Target, the anti-sigma B factor antagonist from Sanguibacter: MGNAEVGAFALDDKNESRWILTGEIDISVHEKFREVWSVDRRSATPVDVDMSDVTFIDSSGLRILYDARRATPEDEVPTLTNVPERVRWIIDVTGLTEMFRLVPAAPES

Starting binder, an 82-residue minibinder: PSLRELVESMDDFSPDSFEEFLELLAEEFEKAGKNLEKPAEIFREAARLIEEYFERSGEPESEDLFDIKMAVADVFLRYVNQ

Predicted structure:
């Protein structure tokens, strides 16, 4: 049963290269992600993952980030936007930092 | 035994060997407590040992390496997220 704390994955309505993660990103979110984004699907532009509302991430959630790298053109670098401090630490410790460009939300984009 | 000693004594990364490795890893996290720097050091050492094993085995880019590292990350994240 869903509630306000349930994690979610969605594509931005106006830009499917922008992935939106919210809440607790676990295996249930990864399952929903795979229903929306097939394993062979690629993005024409670098994927940007908005993580501003993420409160928790486990190894299943890290696999979504790895897939953002795989979906991004090989000569480009995907972006993780507004990564909370705790989640940033997890990404750093688990070794995913070099696969992404991490940015705060920038009003001047 | 240490994580290094266990990995160095393994003939292969069988399911039983991997379970023993994960059990030892969980014990190391319990000893480290909630100081986040210590668990991070333990995780990085475990990941390095796994990478060294696959390099010795001639399979440094094996899909199994990625899956095993993610299982190790799961143990680490369950510990630090509690």
């Amino acid at each position: 049963m869903g509630n306000a704390e349930v994690g979610a994955f969605a594509l931005d309505d106006k830009n499917e290269s922008r992935w939106i993660l919210t809440g607790e990103i676990d295996i249930s979110v990864h399952e929903k992600f795979r229903e929306v984004w097939s394993v062979d699907r690629r993005s024409a532009t670098p994927v940007d993952v908005d993580m501003s509302d993420v409160t928790f991430i486990d190894s299943s959630g890290l696999r979504i980030l790895y897939d953002a790298r795989r979906a991004t053109p090989e000569d480009e670098v995907p972006t993780l936007t507004n990564v909370p401090e705790r989640v940033r630490w997890i990404i750093d410790v688990t070794g995913l930092t070099e696969m992404f460009r991490l940015v705060p939300a920038a009003p001047e984009s | 035994p240490s994580l290094r000693e266990l990995v160095e004594s393994m003939d292969d990364f069988s399911p039983d060997s991997f379970e023993e490795f994960l059990e030892l890893l969980a014990e190391e996290f319990e000893k480290a407590g909630k100081n986040l720097e210590k668990p991070a050091e333990i995780f990085r050492e475990a990941a390095r040992l796994i990478e060294e094993y696959f390099e010795r085995s001639g399979e440094p880019e094996s899909e199994d390496l990625f899956d095993i590292k993610m299982a190790v990350a799961d143990v680490f994240l369950r510990y630090v997220n509690q």

All structures and outcomes here are computed predictions, and none has been tested by experiment.

## Mutant 1

R44Q/D67S/L77Y is predicted to bind worse than the starting design. In the starting binder, D67 forms a salt bridge with target R63, L77 packs against target D58, S59 and I90, and R44 only grazes target V93. Serine gives up the charge pairing, and tyrosine may be too bulky for the leucine site. The mutant cannot be placed reliably on the target, so both explanations are inferences.

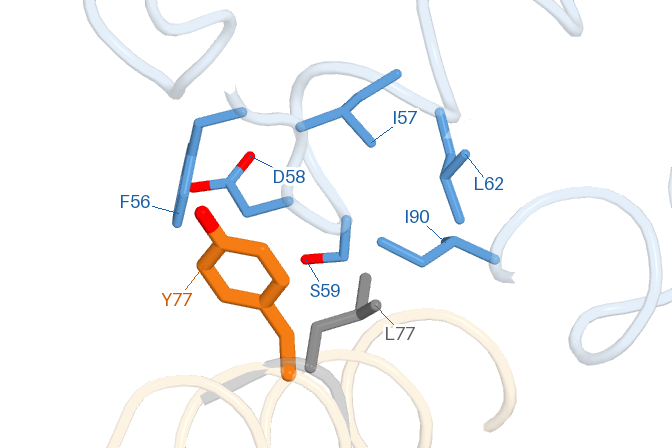
L77Y, overlaid on the earlier design's pose, near target D58, S59 and I90, with the old side chain gray, the new one orange and target residues blue. Each close-up shows one of several predicted models, with close polar atoms joined by dashes; the description keeps to bonds found in a majority of the models.

## Mutant 2

F43H/L77F/N81V scores below the starting design. Binder F43, on helix 3, normally lies against target V93 and T94, where a more polar histidine may fit poorly. Valine cannot reproduce the side-chain hydrogen bonding of N81, which reaches target R86, and position 77 again receives a large ring. With no dependable pose, the three effects cannot be separated.

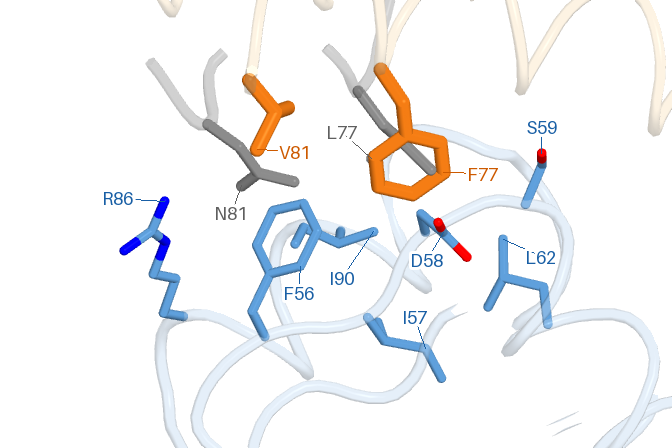
L77F and N81V beside target F56, D58, S59, R86 and I90.

## Mutant 3

For L36K/D67L/A73H, the prediction is a loss relative to the start. Binder L36 rests on target W89, and a lysine there could be repelled by nearby target R86. D67L removes the bridge to target R63, while A73H adds bulk where alanine just brushes target T94. The binding geometry is too uncertain to show which matters.

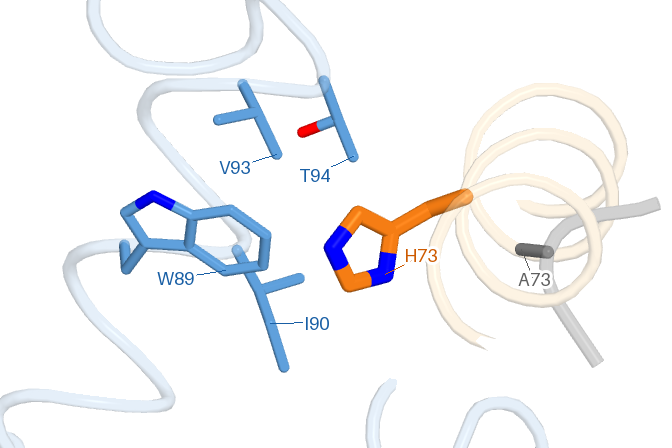
A73H with target W89, I90, V93 and T94.

## Mutant 4

F66Y/F76Y/L77I is expected to reduce affinity. All three changes affect packing residues on binder helix 4: F66 meets target R63 and Y66, F76 meets target W89 and V93, and L77 meets target D58, S59 and I90. Added hydroxyls and a differently branched side chain may disturb these fits, though no reliable pose emerges. The starting design remains the current lead.

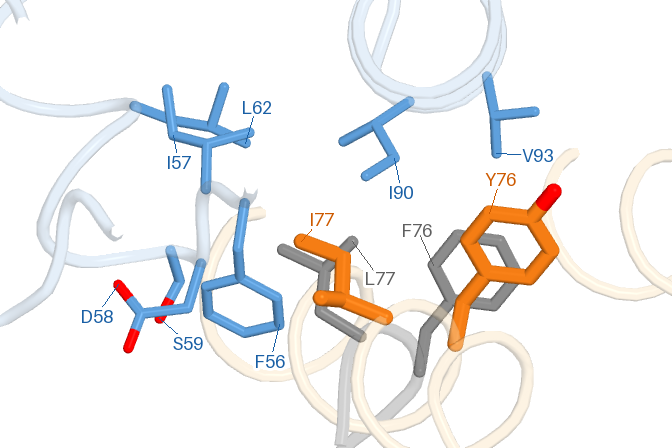
L77I and F76Y near target D58, S59, I90 and V93.

## Mutant 5

L36E/F43Y/F76W is predicted to bind far better than the start and becomes the current lead. Binder E36 keeps the contact with target W89 and adds a salt bridge to target R86. The larger ring of W76 covers target I90 and T94 as well as W89 and V93, while Y43 keeps the partners phenylalanine had.

Elsewhere, binder R44 settles against target V93 and binder M70 reaches target L62, although binder N81 loses its hydrogen bond to R86. The new charge pair and broader hydrophobic packing plausibly explain the gain, but no change is tested alone.

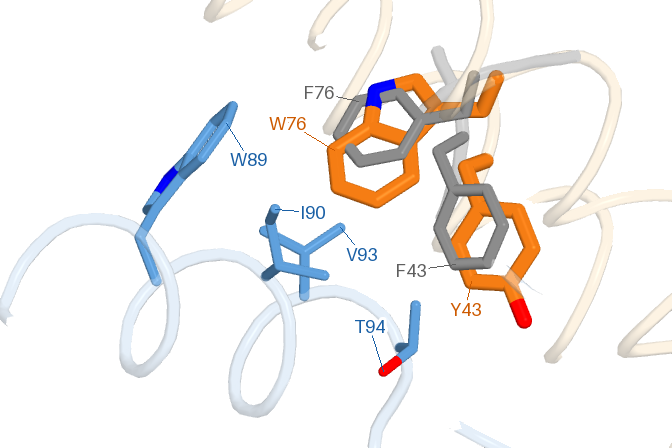
F76W and F43Y with target W89, I90, V93 and T94.

## Mutant 6

E36Y/F66I/N81Y scores below the current lead. Binder Y36 still touches target W89 but cannot form the salt bridge with R86. Binder I66 retains target Y66 and loses target R63, and binder L77 slips off target S59. Y81 preserves the contact with target F56 and the hydrogen bond to the target I57 backbone, and adds packing on R86, which apparently does not offset the losses.

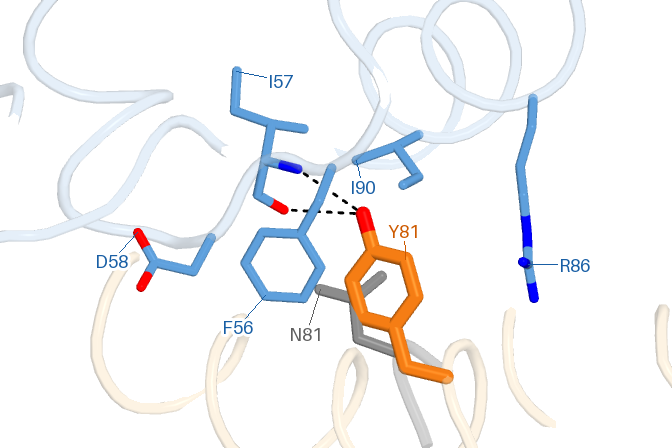
N81Y beside target F56, I57 and R86.

## Mutant 7

A large predicted loss follows from E36R/D74E/V80E. The binder's charge opposite target R86 is reversed, probably turning attraction into repulsion. D74E lengthens the side chain that hydrogen-bonds to target S59, and V80E puts a charge where valine packs on target W89. The model gives no trustworthy pose in which to check these ideas.

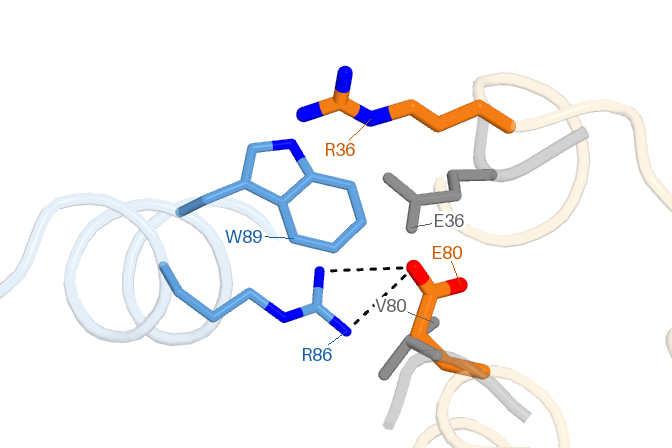
V80E and E36R with target R86 and W89.

## Mutant 8

Y43F/F66N/N81L is predicted to destabilize the complex greatly, and its placement is uncertain. Y43F restores a residue that packs on target V93 and T94 in the starting design, so the other changes seem likelier causes. F66N removes the binder ring lying against target R63 and Y66. N81L removes an amide from the binder loop that hydrogen-bonds to the target I57 backbone.

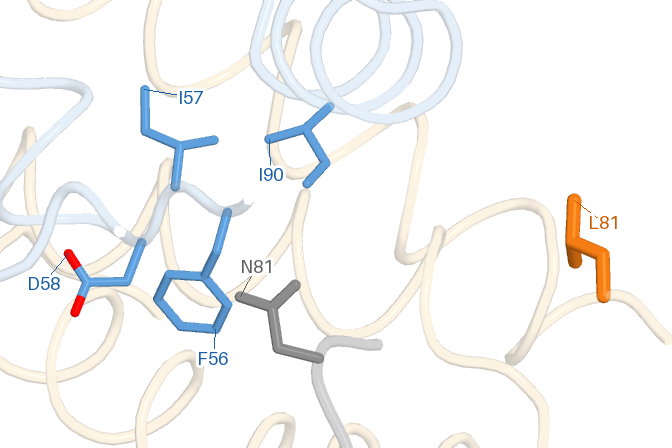
N81L, overlaid on the earlier design's pose, near target F56, I57 and D58.

## Mutant 9

E36L/M70L/D74A scores far below the current lead. The binder gives up the carboxylates that engage target R86 and S59, and a branched leucine replaces the flexible methionine lying against target L62 and R63. Losing two polar anchors at once is a reasonable explanation, though there is no reliable structure to support it.

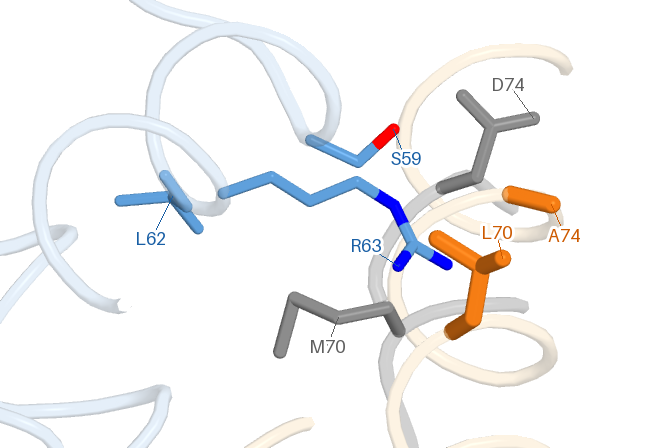
M70L and D74A, overlaid on the earlier design's pose, with target S59, L62 and R63.

## Mutant 10

E36D/F66Y/L77V is expected to reduce affinity sharply. Aspartate keeps the negative charge facing target R86, with a shorter reach. Binder position 66 again gains a hydroxyl beside target R63 and Y66, and valine may be too small to fill the space L77 occupies by target I90. No pose is well defined, so the loss cannot be assigned to one change.

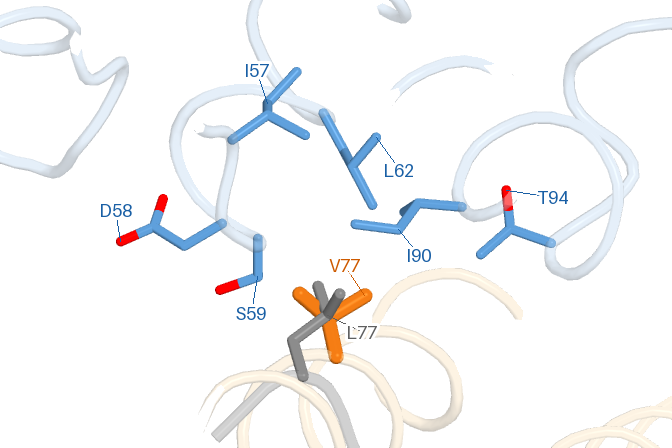
L77V among target D58, S59, L62 and I90.

## Mutant 11

P39L/Y53S/M70N is predicted to stabilize the complex and takes over as the current lead. Binder N70 trades methionine's packing on target L62 and R63 for contact with target S59, including a hydrogen bond to its backbone. Binder E63 now forms a salt bridge with target R63 and packs on target Y66, while binder L77 loses S59.

The smaller, polar asparagine may suit this spot and leave R63 freer to pair. Positions 39 and 53, on binder helix 3, make no lasting target contact before or after, but they could contribute through the fold.

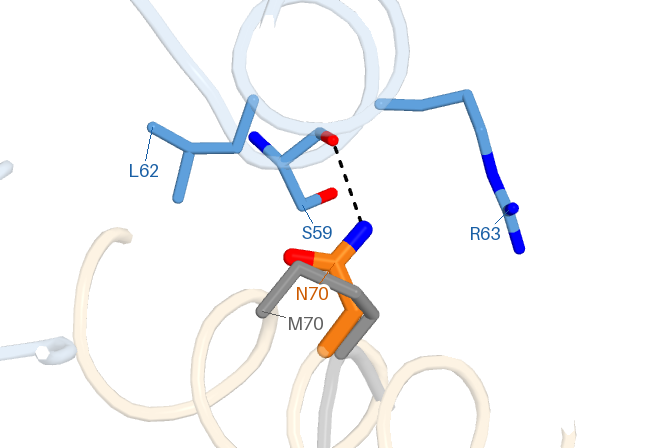
M70N beside target S59, L62 and R63.

## Mutant 12

Y43V/E63F/D74N is predicted to bind much worse than the current lead. Binder E63 pairs with both target R63 and target R70 in the lead, which phenylalanine cannot do. Valine offers target V93 and T94 less surface than tyrosine, and asparagine removes the charge from the binder's hydrogen bond to target S59. Any of these could matter, and the mutant finds no convincing pose.

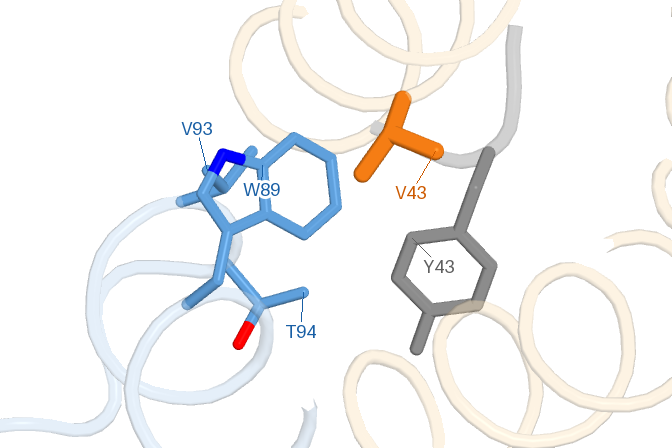
Y43V with target W89, V93 and T94.

## Mutant 13

With S62M/D67Q/L77Y, the predicted loss is large. Binder Y77 reaches more of the target than leucine does, adding S59 and L62 to D58 and I90, and binder position 62 still only skims target Y66. However, Q67 makes no stable contact, and binder E63 also loses its bridge to target R63. Losing both charge pairs with that arginine may outweigh the extra packing.

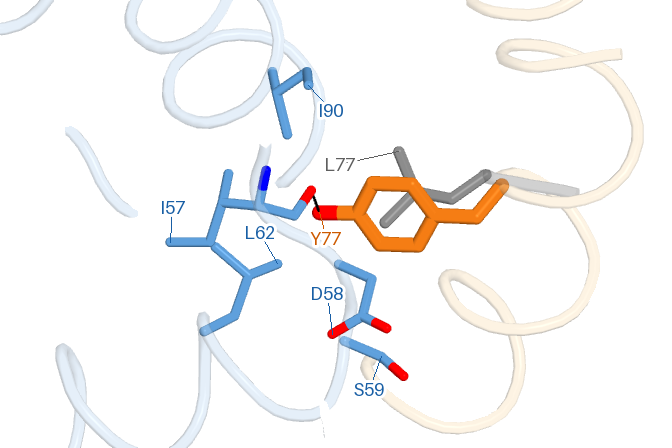
L77Y among target D58, S59, L62 and I90.

## Mutant 14

E36R/R44V/F66M falls far below the current lead in predicted affinity. Arginine again replaces the binder acid that pairs with target R86. R44V shortens a side chain resting on target V93, and F66M swaps a flat ring for a flexible chain beside target R63 and Y66. Charge repulsion and poorer packing are both possible, but the pose is unresolved.

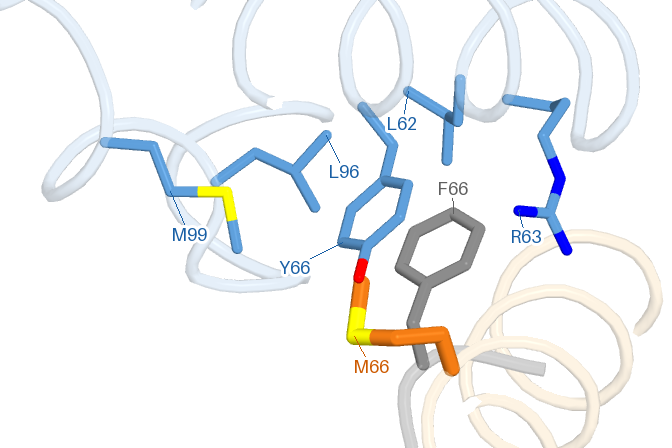
F66M, overlaid on the earlier design's pose, near target L62, R63, Y66 and L96.

## Mutant 15

A26R/E36D/N81Q is expected to enhance affinity, and it becomes the current lead. Binder D36 keeps both the bridge to target R86 and the packing on W89, so the shorter acid is unlikely to explain mutant 10 by itself. Position 26, on binder helix 2, has no persistent target contact with either residue.

The clearest difference is at the binder's C-terminus. N81 has only marginal contact with target F56 and R86 in the previous lead, whereas Q81 hydrogen-bonds to R86 through its backbone. Binder Q82 now packs on target F56 and I90 and hydrogen-bonds to the I57 backbone. A better-seated tail may account for the gain.

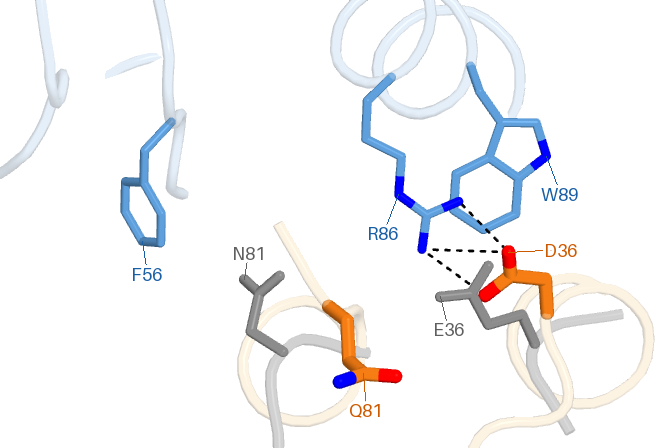
E36D and N81Q with target F56, R86 and W89.

## Mutant 16

D36E/F66P/Q81R is predicted to bind far worse. Binder E36 makes the same contacts as aspartate. R81 packs on target F56, and the backbone hydrogen bond to target R86 passes to binder V80. Binder P66 hardly reaches target Y66, and binder E63 loses target R63, Y66 and R70, although binder N70 gains contact with R63. Proline probably distorts this part of helix 4 as well as removing the ring.

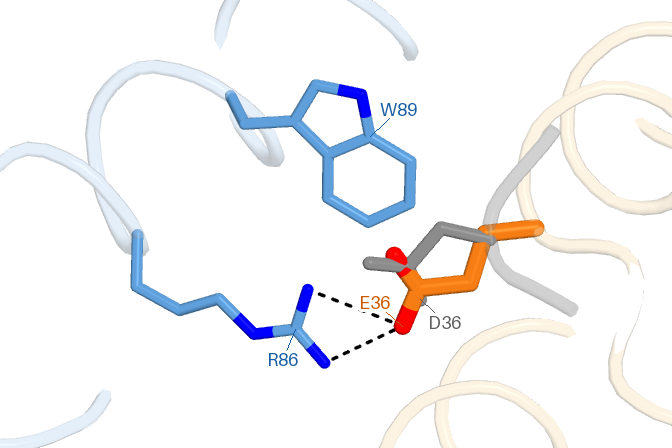
D36E with target R86 and W89.

## What the predictions favor

Mutant 15 is the best design overall, scoring far above the start with a confidently predicted interface. It carries A26R/L36D/P39L/F43Y/Y53S/M70N/F76W/N81Q.

Final sequence: PSLRELVESMDDFSPDSFEEFLELLREEFEKAGKNDEKLAEIYREAARLIEESFERSGEPESEDLFDIKNAVADVWLRYVQQ

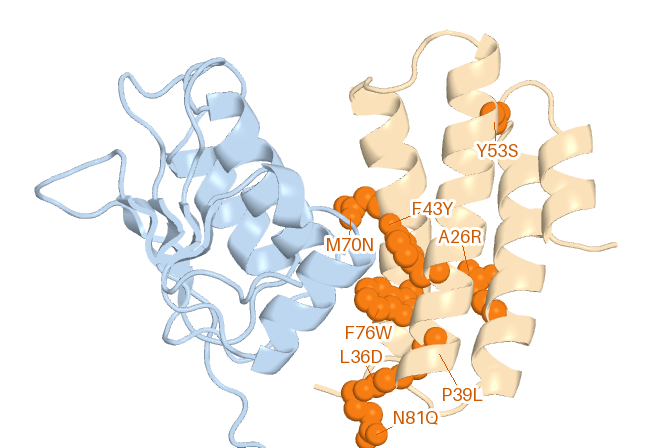
The whole final complex, with the target pale blue, the binder pale orange and side chains that differ from the start shown as orange spheres.

Because every mutant combines several changes, preferences at single positions remain inferences. The predictions favor broad nonpolar cover of target W89, I90, V93 and T94. Binder W76 spans all four, supported by aromatic Y43 and by A40, R44, L77 and V80. They also favor keeping binder F66 against target R63 and Y66.

Around this packing, the target's arginines call for acids: aspartate or glutamate at binder 36 for R86, E63 for R63 and R70, and D67 for R63. Target S59 suits the short hydrogen-bonding side chains of binder N70 and D74. In the tail, Q81 and Q82 are favored for engaging target R86, F56 and the I57 backbone.

The predictions argue against a positive charge at binder 36, removing the acids that face target R63, and proline at binder 66. Every mutant that replaces binder F66, D67, D74 or L77 scores below the design it comes from, even when the swap looks conservative, so these residues are best kept.